# Nanobody edits against a metal-sensitive transcriptional repressor

The nanobody covered a helical face of the target, a metal-sensitive transcriptional repressor, along with an adjoining loop. This surface mixed hydrophobic patches with charged side chains. All structures and binding changes described here were computed, not measured.

Target sequence: MKSREHSKEEYDKLIHRLNRIEGQIRGIRGMLEKNAPCPDIIVQTSAVNAALNSFNRELLSGYIRTCVSCGMLRGNDEAVEKLMTALQKTMK

Starting nanobody: QVQLQESGGGLVQAGGSLRLSCAASERNLSKYIIGWFRQAPGREREFLAQINWSSGRTYYAESVKDRTTISRDNAKNTVYLEMNNLNADDTGIYFCAAVPRDPGPKDWGKFYWGQGTQVTVSS

Backbone model:
Amino acid sequence: MKSREHSKEEYDKLIHRLNRIEGQIRGIRGMLEKNAPCPDIIVQTSAVNAALNSFNRELLSGYIRTCVSCGMLRGNDEAVEKLMTALQKTMK
Amino acid sequence: QVQLQESGGGLVQAGGSLRLSCAASERNLSKYIIGWFRQAPGREREFLAQINWSSGRTYYAESVKDRTTISRDNAKNTVYLEMNNLNADDTGIYFCAAVPRDPGPKDWGKFYWGQGTQVTVSS
């Protein structure tokens, strides 16, 4: 029994998002090394923050769809509690 | 990866009972929910019952919960399905499946299915 192409596709999309973020961070380092103006660097840092937030939303959406909302895992109170804990940590 | 093998199928008379076994290859099943499903010819696979291996908590489909029991034997790494008062509508291939209880993204939507065992209810 093998995983479905749908789950691999979702996983690959998450990895691609992180690859883009890695490139953005390397770009910020390059700006620092070339003595770019601080406001320009801060704008790029803000873009990385937004990209990470987007990644977190996709991760949470997938988790909710699979662990919390999926009818085949009914009564999975442990997953709901773990989700609530993760949300609390993110809100700190 | 967990591998599952169902057994205990066969011909059963209406009004009778069945007891199916699902033996697992993995020694530690604590991270899985194990479920039983069935598929009648020309129909979609239907959920019957599940058990959280770690807690022992069970859930049943409403259509069968009054005559169905799911249980586990830790020593044998096996999940059982017992169903009483069988009728012709219970005929089909019965499958067990393991699903990670708290999956990471690599496991989203991933079910580990057994090969299935045929149950035929005669009148």

Numbering is sequential along each chain, with no antibody scheme applied. Each candidate was made from, and compared with, the best design so far, called the working design.

## 1. I33M, W108F, F111E

I33M in CDR1, with W108F and F111E in CDR3, outperformed the starting design in silico. The pose shifted, and position 33 lost its packing on target L73. The smaller ring at 108 kept target L59, G62 and Y63 but released S7, L14 and T66. Position 111 traded target M72 for packing on R4 and a hydrogen bond to S69, polar partners suited to glutamate. No edit could be credited alone, and all three were carried forward.

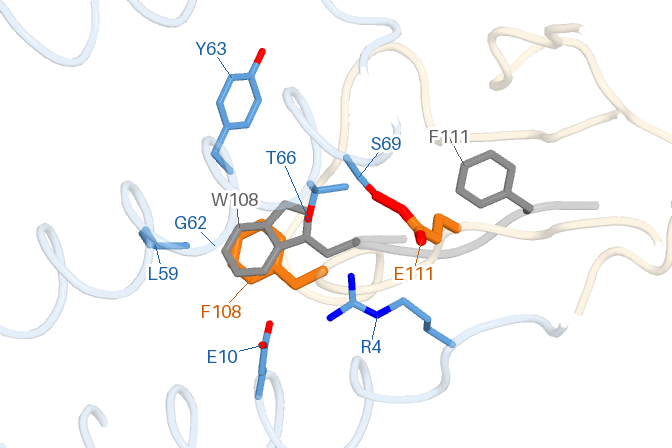
W108F and F111E near target R4, L59, Y63 and S69, with old side chains gray, new ones orange and target residues blue. Throughout, dashed lines are the polar contacts of just the one model drawn; some don't hold up in repeat predictions, and the text doesn't count them.

## 2. V99I, P100I

The CDR3 edits V99I and P100I were predicted to be tolerated, without improvement. Isoleucine 99 packed on target M72 as valine had, while position 100 lost target T66. Binder M33 settled against target M72, possibly compensating. The working design was unchanged.

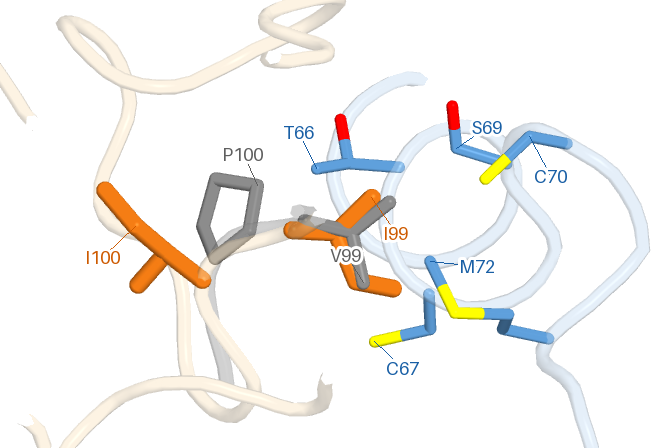
V99I and P100I beside target T66, C70 and M72.

## 3. R101L, E111W

R101L and E111W, both in CDR3, gave a predicted loss and were dropped. Leucine gave up the salt bridge to target E78 and the backbone hydrogen bond to N76. Tryptophan left target R4 and S69 for C70, and binder F37 lost target C70 and M72, suggesting that the bulky ring disturbed nearby packing.

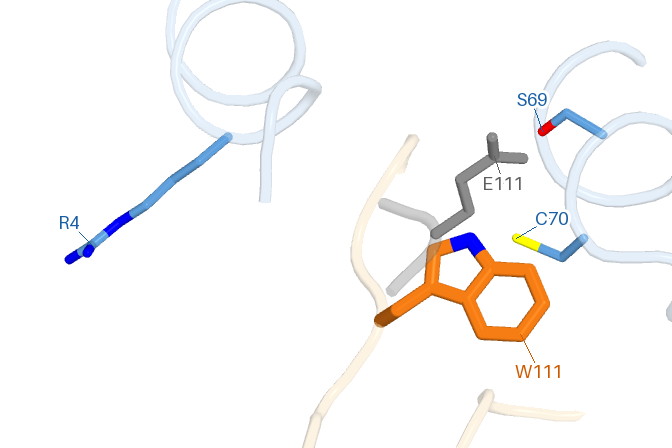
E111W with target R4, S69 and C70.

## 4. G35T, Y59K, P105A

G35T (CDR1), Y59K (CDR2) and P105A (CDR3) were computed to be strongly unfavorable. No reliable complex emerged, so only the earlier contacts could be read: binder G35 had grazed target M72, Y59 had packed on target R74 and G75, and P105 on target L14 and L59. Lysine may have been repelled by that arginine.

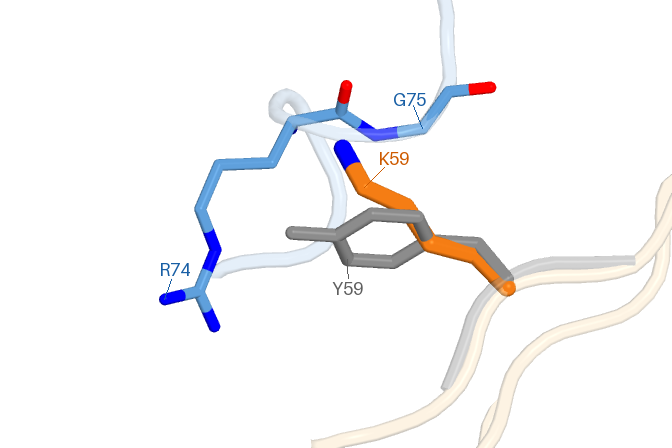
Y59K laid onto the earlier pose, beside target R74 and G75.

## 5. A97S, D107E

With A97S and D107E in CDR3, the candidate underperformed in silico. Position 97 lost a faint contact with target M72, while 107 still only brushed target T66. These small differences explained little, but the pose shifted and binder F37 and Q50 both lost target M72.

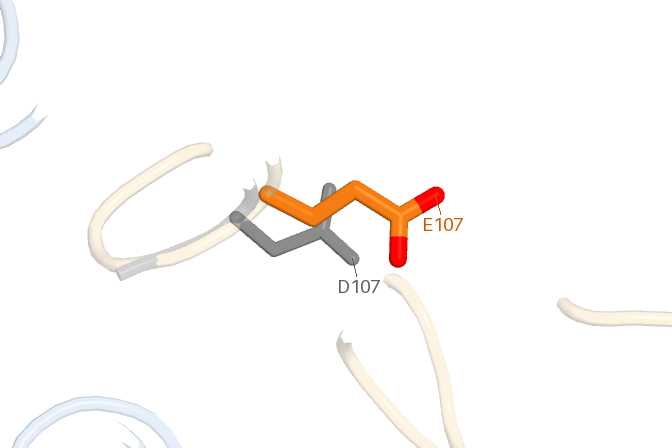
D107E, with no target residue close enough to be drawn.

## 6. P103G, F108Y

A large predicted loss followed the CDR3 edits P103G and F108Y. The binder could not be placed with confidence. Proline had packed on target Y63, T66 and C67, and phenylalanine on target L59, G62 and Y63. Glycine may have removed both packing and loop stiffness, although the added hydroxyl was not tested separately.

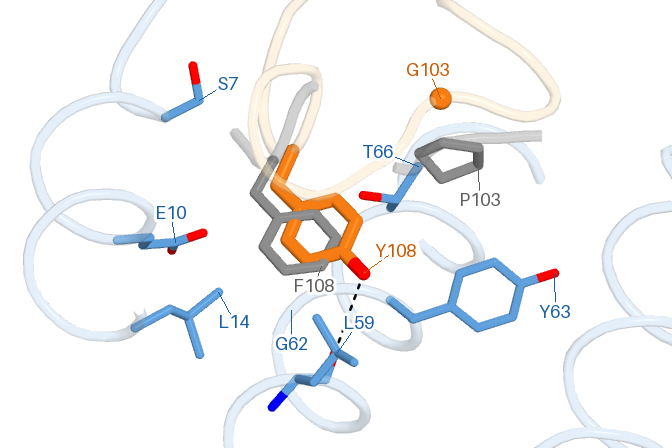
P103G and F108Y near target L59, G62, Y63 and T66.

## 7. P100G, D102P, Y112F

P100G, D102P and Y112F, all in CDR3, were predicted to be severely damaging. The pose was unresolved. Binder P100 had rested on target T66, and Y112 on target S3. Binder D102, though near the like charge of target E78, had hydrogen-bonded to Y63 and formed a salt bridge with K82, bonds that a proline side chain cannot make.

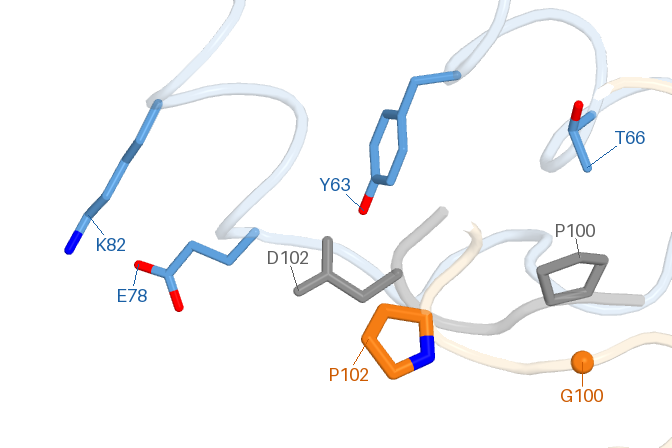
P100G and D102P with target Y63, T66, E78 and K82.

## 8. M33P, A97R, D107F

M33P in CDR1, with A97R and D107F in CDR3, underperformed by a wide margin in silico. No dependable pose was found. The replaced residues had made only glancing contacts, 33 and 97 around target M72 and 107 at target T66. Lost packing therefore explained little, and crowding or a distorted backbone seemed likelier.

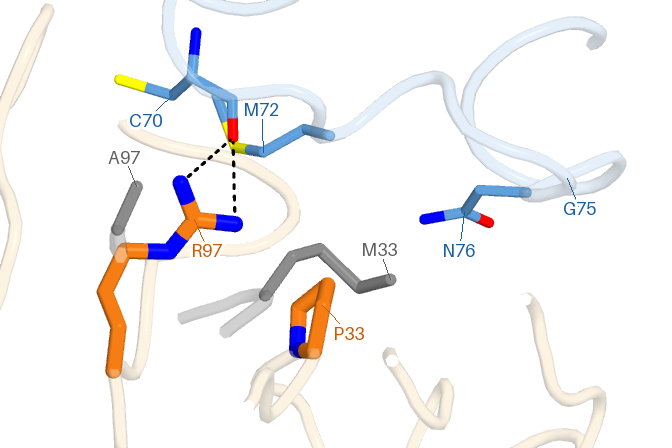
M33P and A97R near target C70, M72, G75 and N76.

## 9. G35S, Y59F, K110P

The combination of G35S (CDR1), Y59F (CDR2) and K110P (CDR3) was computed to be highly unfavorable. The docking became uncertain. Previously, binder G35 had skimmed target M72, Y59 had covered target R74 and G75, and K110 had touched target S7. Phenylalanine retained the ring, so a side chain at 35 or a backbone constraint at 110 may have mattered more.

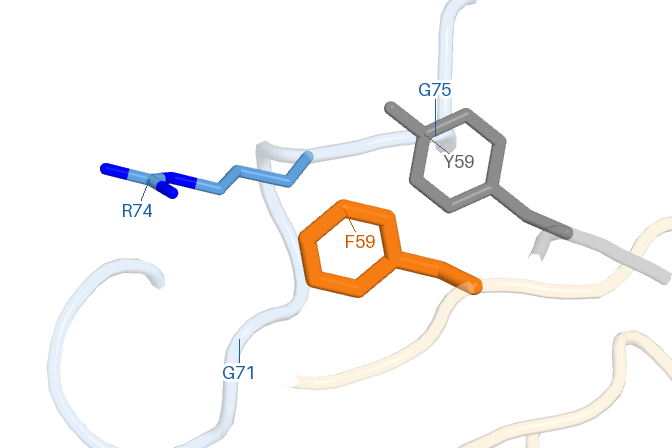
Y59F beside target G71, R74 and G75.

## 10. P105D, E111I

P105D and E111I in CDR3 produced a steep predicted loss. No credible complex remained. Aspartate put charge where proline had met target L14 and L59, and isoleucine removed the polar group facing target R4 and S69. Either mismatch could have been responsible.

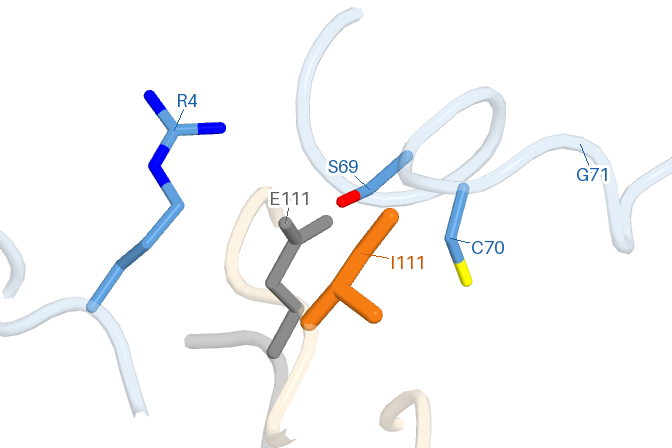
E111I laid onto the earlier pose, near target R4, S69 and C70.

## 11. G109S, K110Y

The adjacent CDR3 edits G109S and K110Y were predicted to be very damaging. The binder's placement was unreliable. The glycine backbone had hydrogen-bonded to target T66, and lysine had packed on target S7. Serine could in principle keep that bond, so the contacts left the cause open.

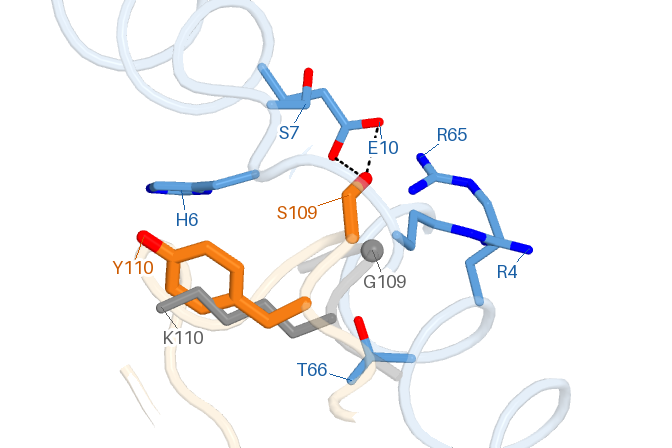
G109S and K110Y near target H6, S7, R65 and T66.

## 12. F108Y, Y112N

F108Y and Y112N in CDR3 were computed to be about neutral and were not kept. Tyrosine preserved the ring's packing, reached target E10 and hydrogen-bonded to the backbone of target L59 and Y63. Position 112 lost target S3, and the binder's hydrogen bonds to target T66 and S69 disappeared. Tyrosine's fit here pointed toward P103G as the liability in candidate 6.

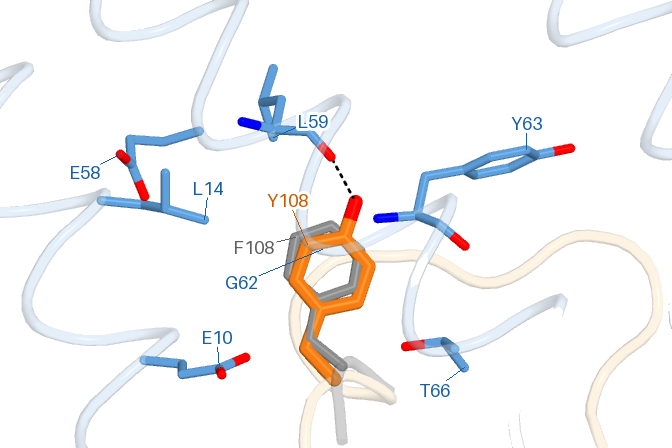
F108Y among target E10, L59, G62 and Y63.

## 13. R101S

The single CDR3 edit R101S was predicted to be advantageous and entered the working design. Arginine had bonded to target N76 and E78, whereas serine merely grazed C67. Elsewhere, binder Q1 and K110 gained target E5, and M33 packed on target M72. A small side chain may have let the binder seat better, and the salt bridge appeared dispensable.

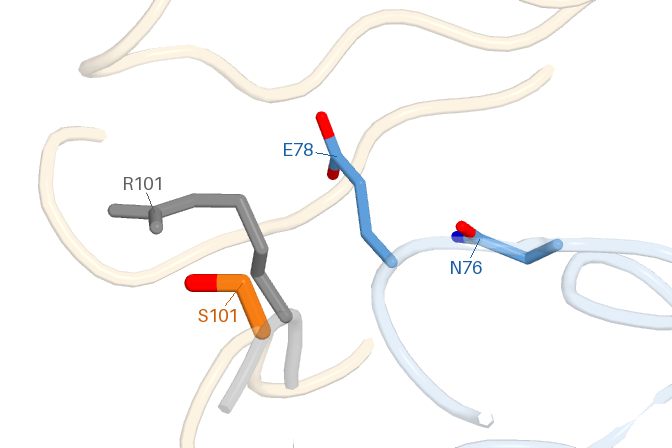
R101S with target N76 and E78.

## 14. G109P

G109P in CDR3 was computed to be unfavorable. Proline gained contacts with target R4 and H6, but it lacks an amide hydrogen, and the backbone bond to target T66 vanished. The binder also lost the newly gained packing on target E5 and M72, which may have outweighed the additions.

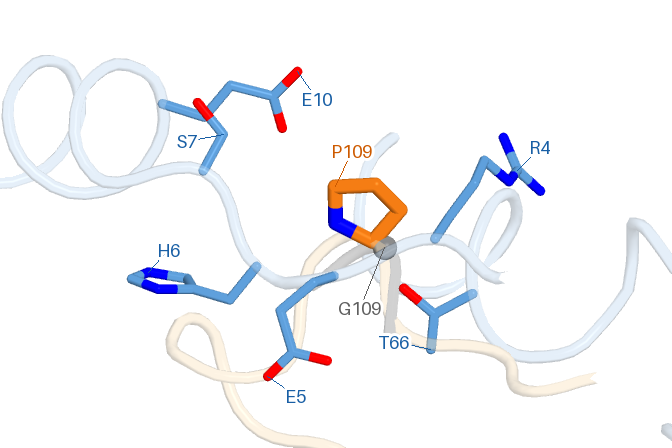
G109P near target R4, E5, H6 and T66.

## 15. Y112F

Y112F in CDR3 made no appreciable difference in silico, and tyrosine was retained. The ring still packed on target E5 but no longer hydrogen-bonded to it, suggesting that the hydroxyl contributed little.

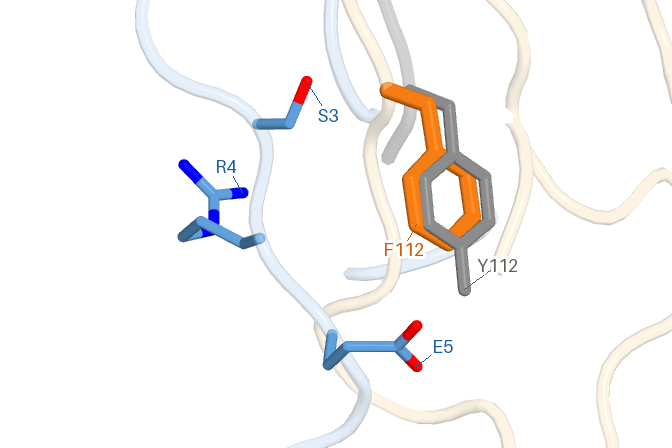
Y112F beside target S3, R4 and E5.

## 16. R57K

R57K in CDR2 led to a predicted loss. Arginine had formed a salt bridge with target E78, while lysine found no stable partner. Positive charge alone seemed insufficient, perhaps because arginine reaches farther and offers more hydrogen-bond donors.

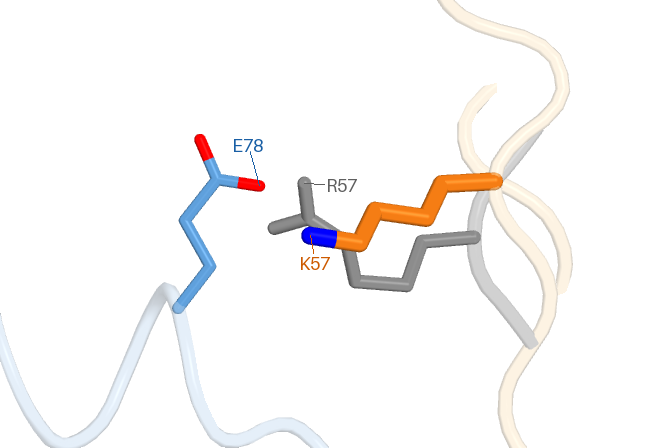
R57K with target E78.

## 17. S30N, G109D

S30N in CDR1 and G109D in CDR3 yielded a predicted gain, and both were carried forward. Position 30 had no lasting target contact before or after. Aspartate kept the backbone hydrogen bond to target T66 and added packing and a salt bridge with R65, although binder F108 lost a backbone bond to target S7. The new charge pair was the likelier cause, but it was not isolated.

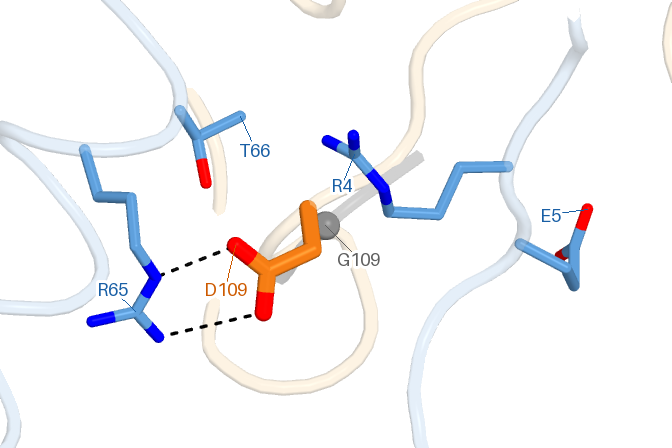
G109D near target R4, E5, R65 and T66.

## 18. D107L

On its own, D107L in CDR3 was predicted to be severely damaging. No trustworthy pose resulted, although aspartate had only brushed target H6 and T66. Since glutamate here had also accompanied a loss, aspartate's short, charged side chain may have helped shape the loop.

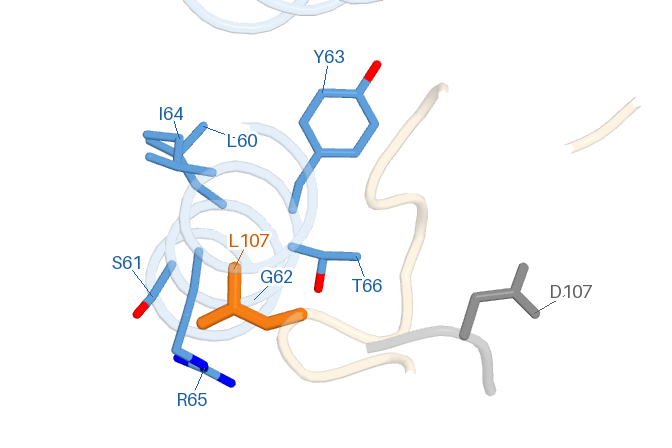
D107L laid onto the earlier pose, near target G62, Y63, R65 and T66.

## 19. G35W, R57K, K106V

G35W (CDR1), R57K (CDR2) and K106V (CDR3) underperformed sharply in silico. The complex was left undefined. Binder G35 had lain near target M72, R57 had paired with target D77, and K106 had packed on target Y11 with a backbone bond to H6. R57K had already been unfavorable alone, and tryptophan may have added a clash.

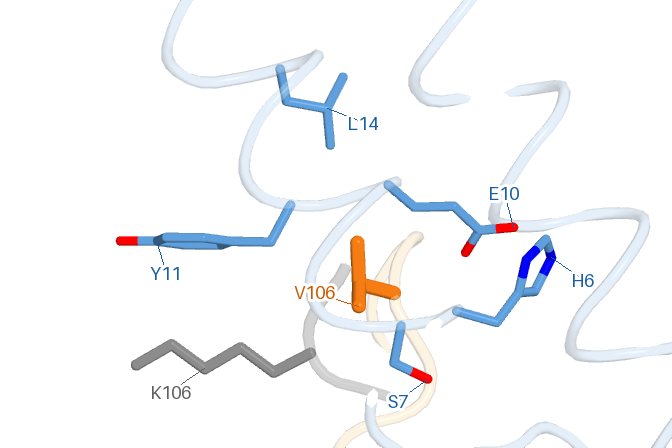
K106V near target H6, S7 and Y11.

## The best design

Candidate 17 was the best overall, carrying S30N, I33M, R101S, W108F, G109D and F111E. It far outperformed the starting design in silico, and its interface was predicted with confidence.

Final nanobody: QVQLQESGGGLVQAGGSLRLSCAASERNLNKYMIGWFRQAPGREREFLAQINWSSGRTYYAESVKDRTTISRDNAKNTVYLEMNNLNADDTGIYFCAAVPSDPGPKDFDKEYWGQGTQVTVSS

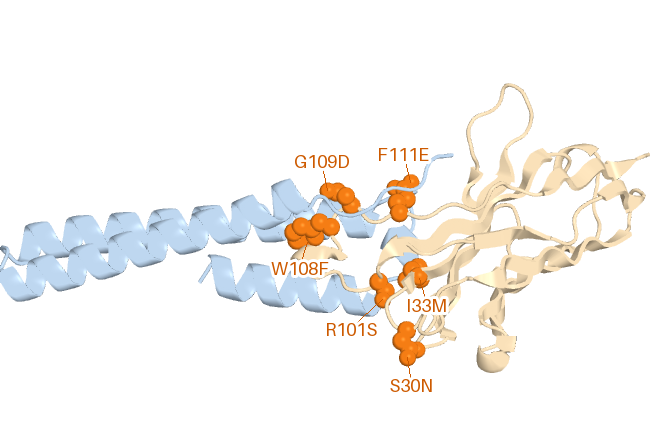
The final complex, with the target pale blue, the binder pale orange and side chains that differ from the start as orange spheres.

## What the predictions favor

The predictions favored compact hydrophobic packing on the target's helical face: binder P100, P103, P105 and an aromatic ring at 108, covering target Y11, L59, G62, Y63, T66 and C67. Binder M33, F37, Q50 and V99 gathered around target M72, with Y59 on target R74 and G75.

Around this core they favored matched charges: binder D102 with target K82, D109 with target R65, E111 with target R4, K110 with target E5, and arginine rather than lysine at 57 for target D77 or E78. Serine was preferred to arginine at 101, and the hydroxyl at 112 appeared optional.

Edits to avoid were leucine at 107, proline at 109 and lysine at 57, each unfavorable alone. Side chains at 35, hydrophobic replacements of E111 and substitutions at 102, 103 or 105 also accompanied predicted losses, but only in combinations, so their individual costs remained uncertain.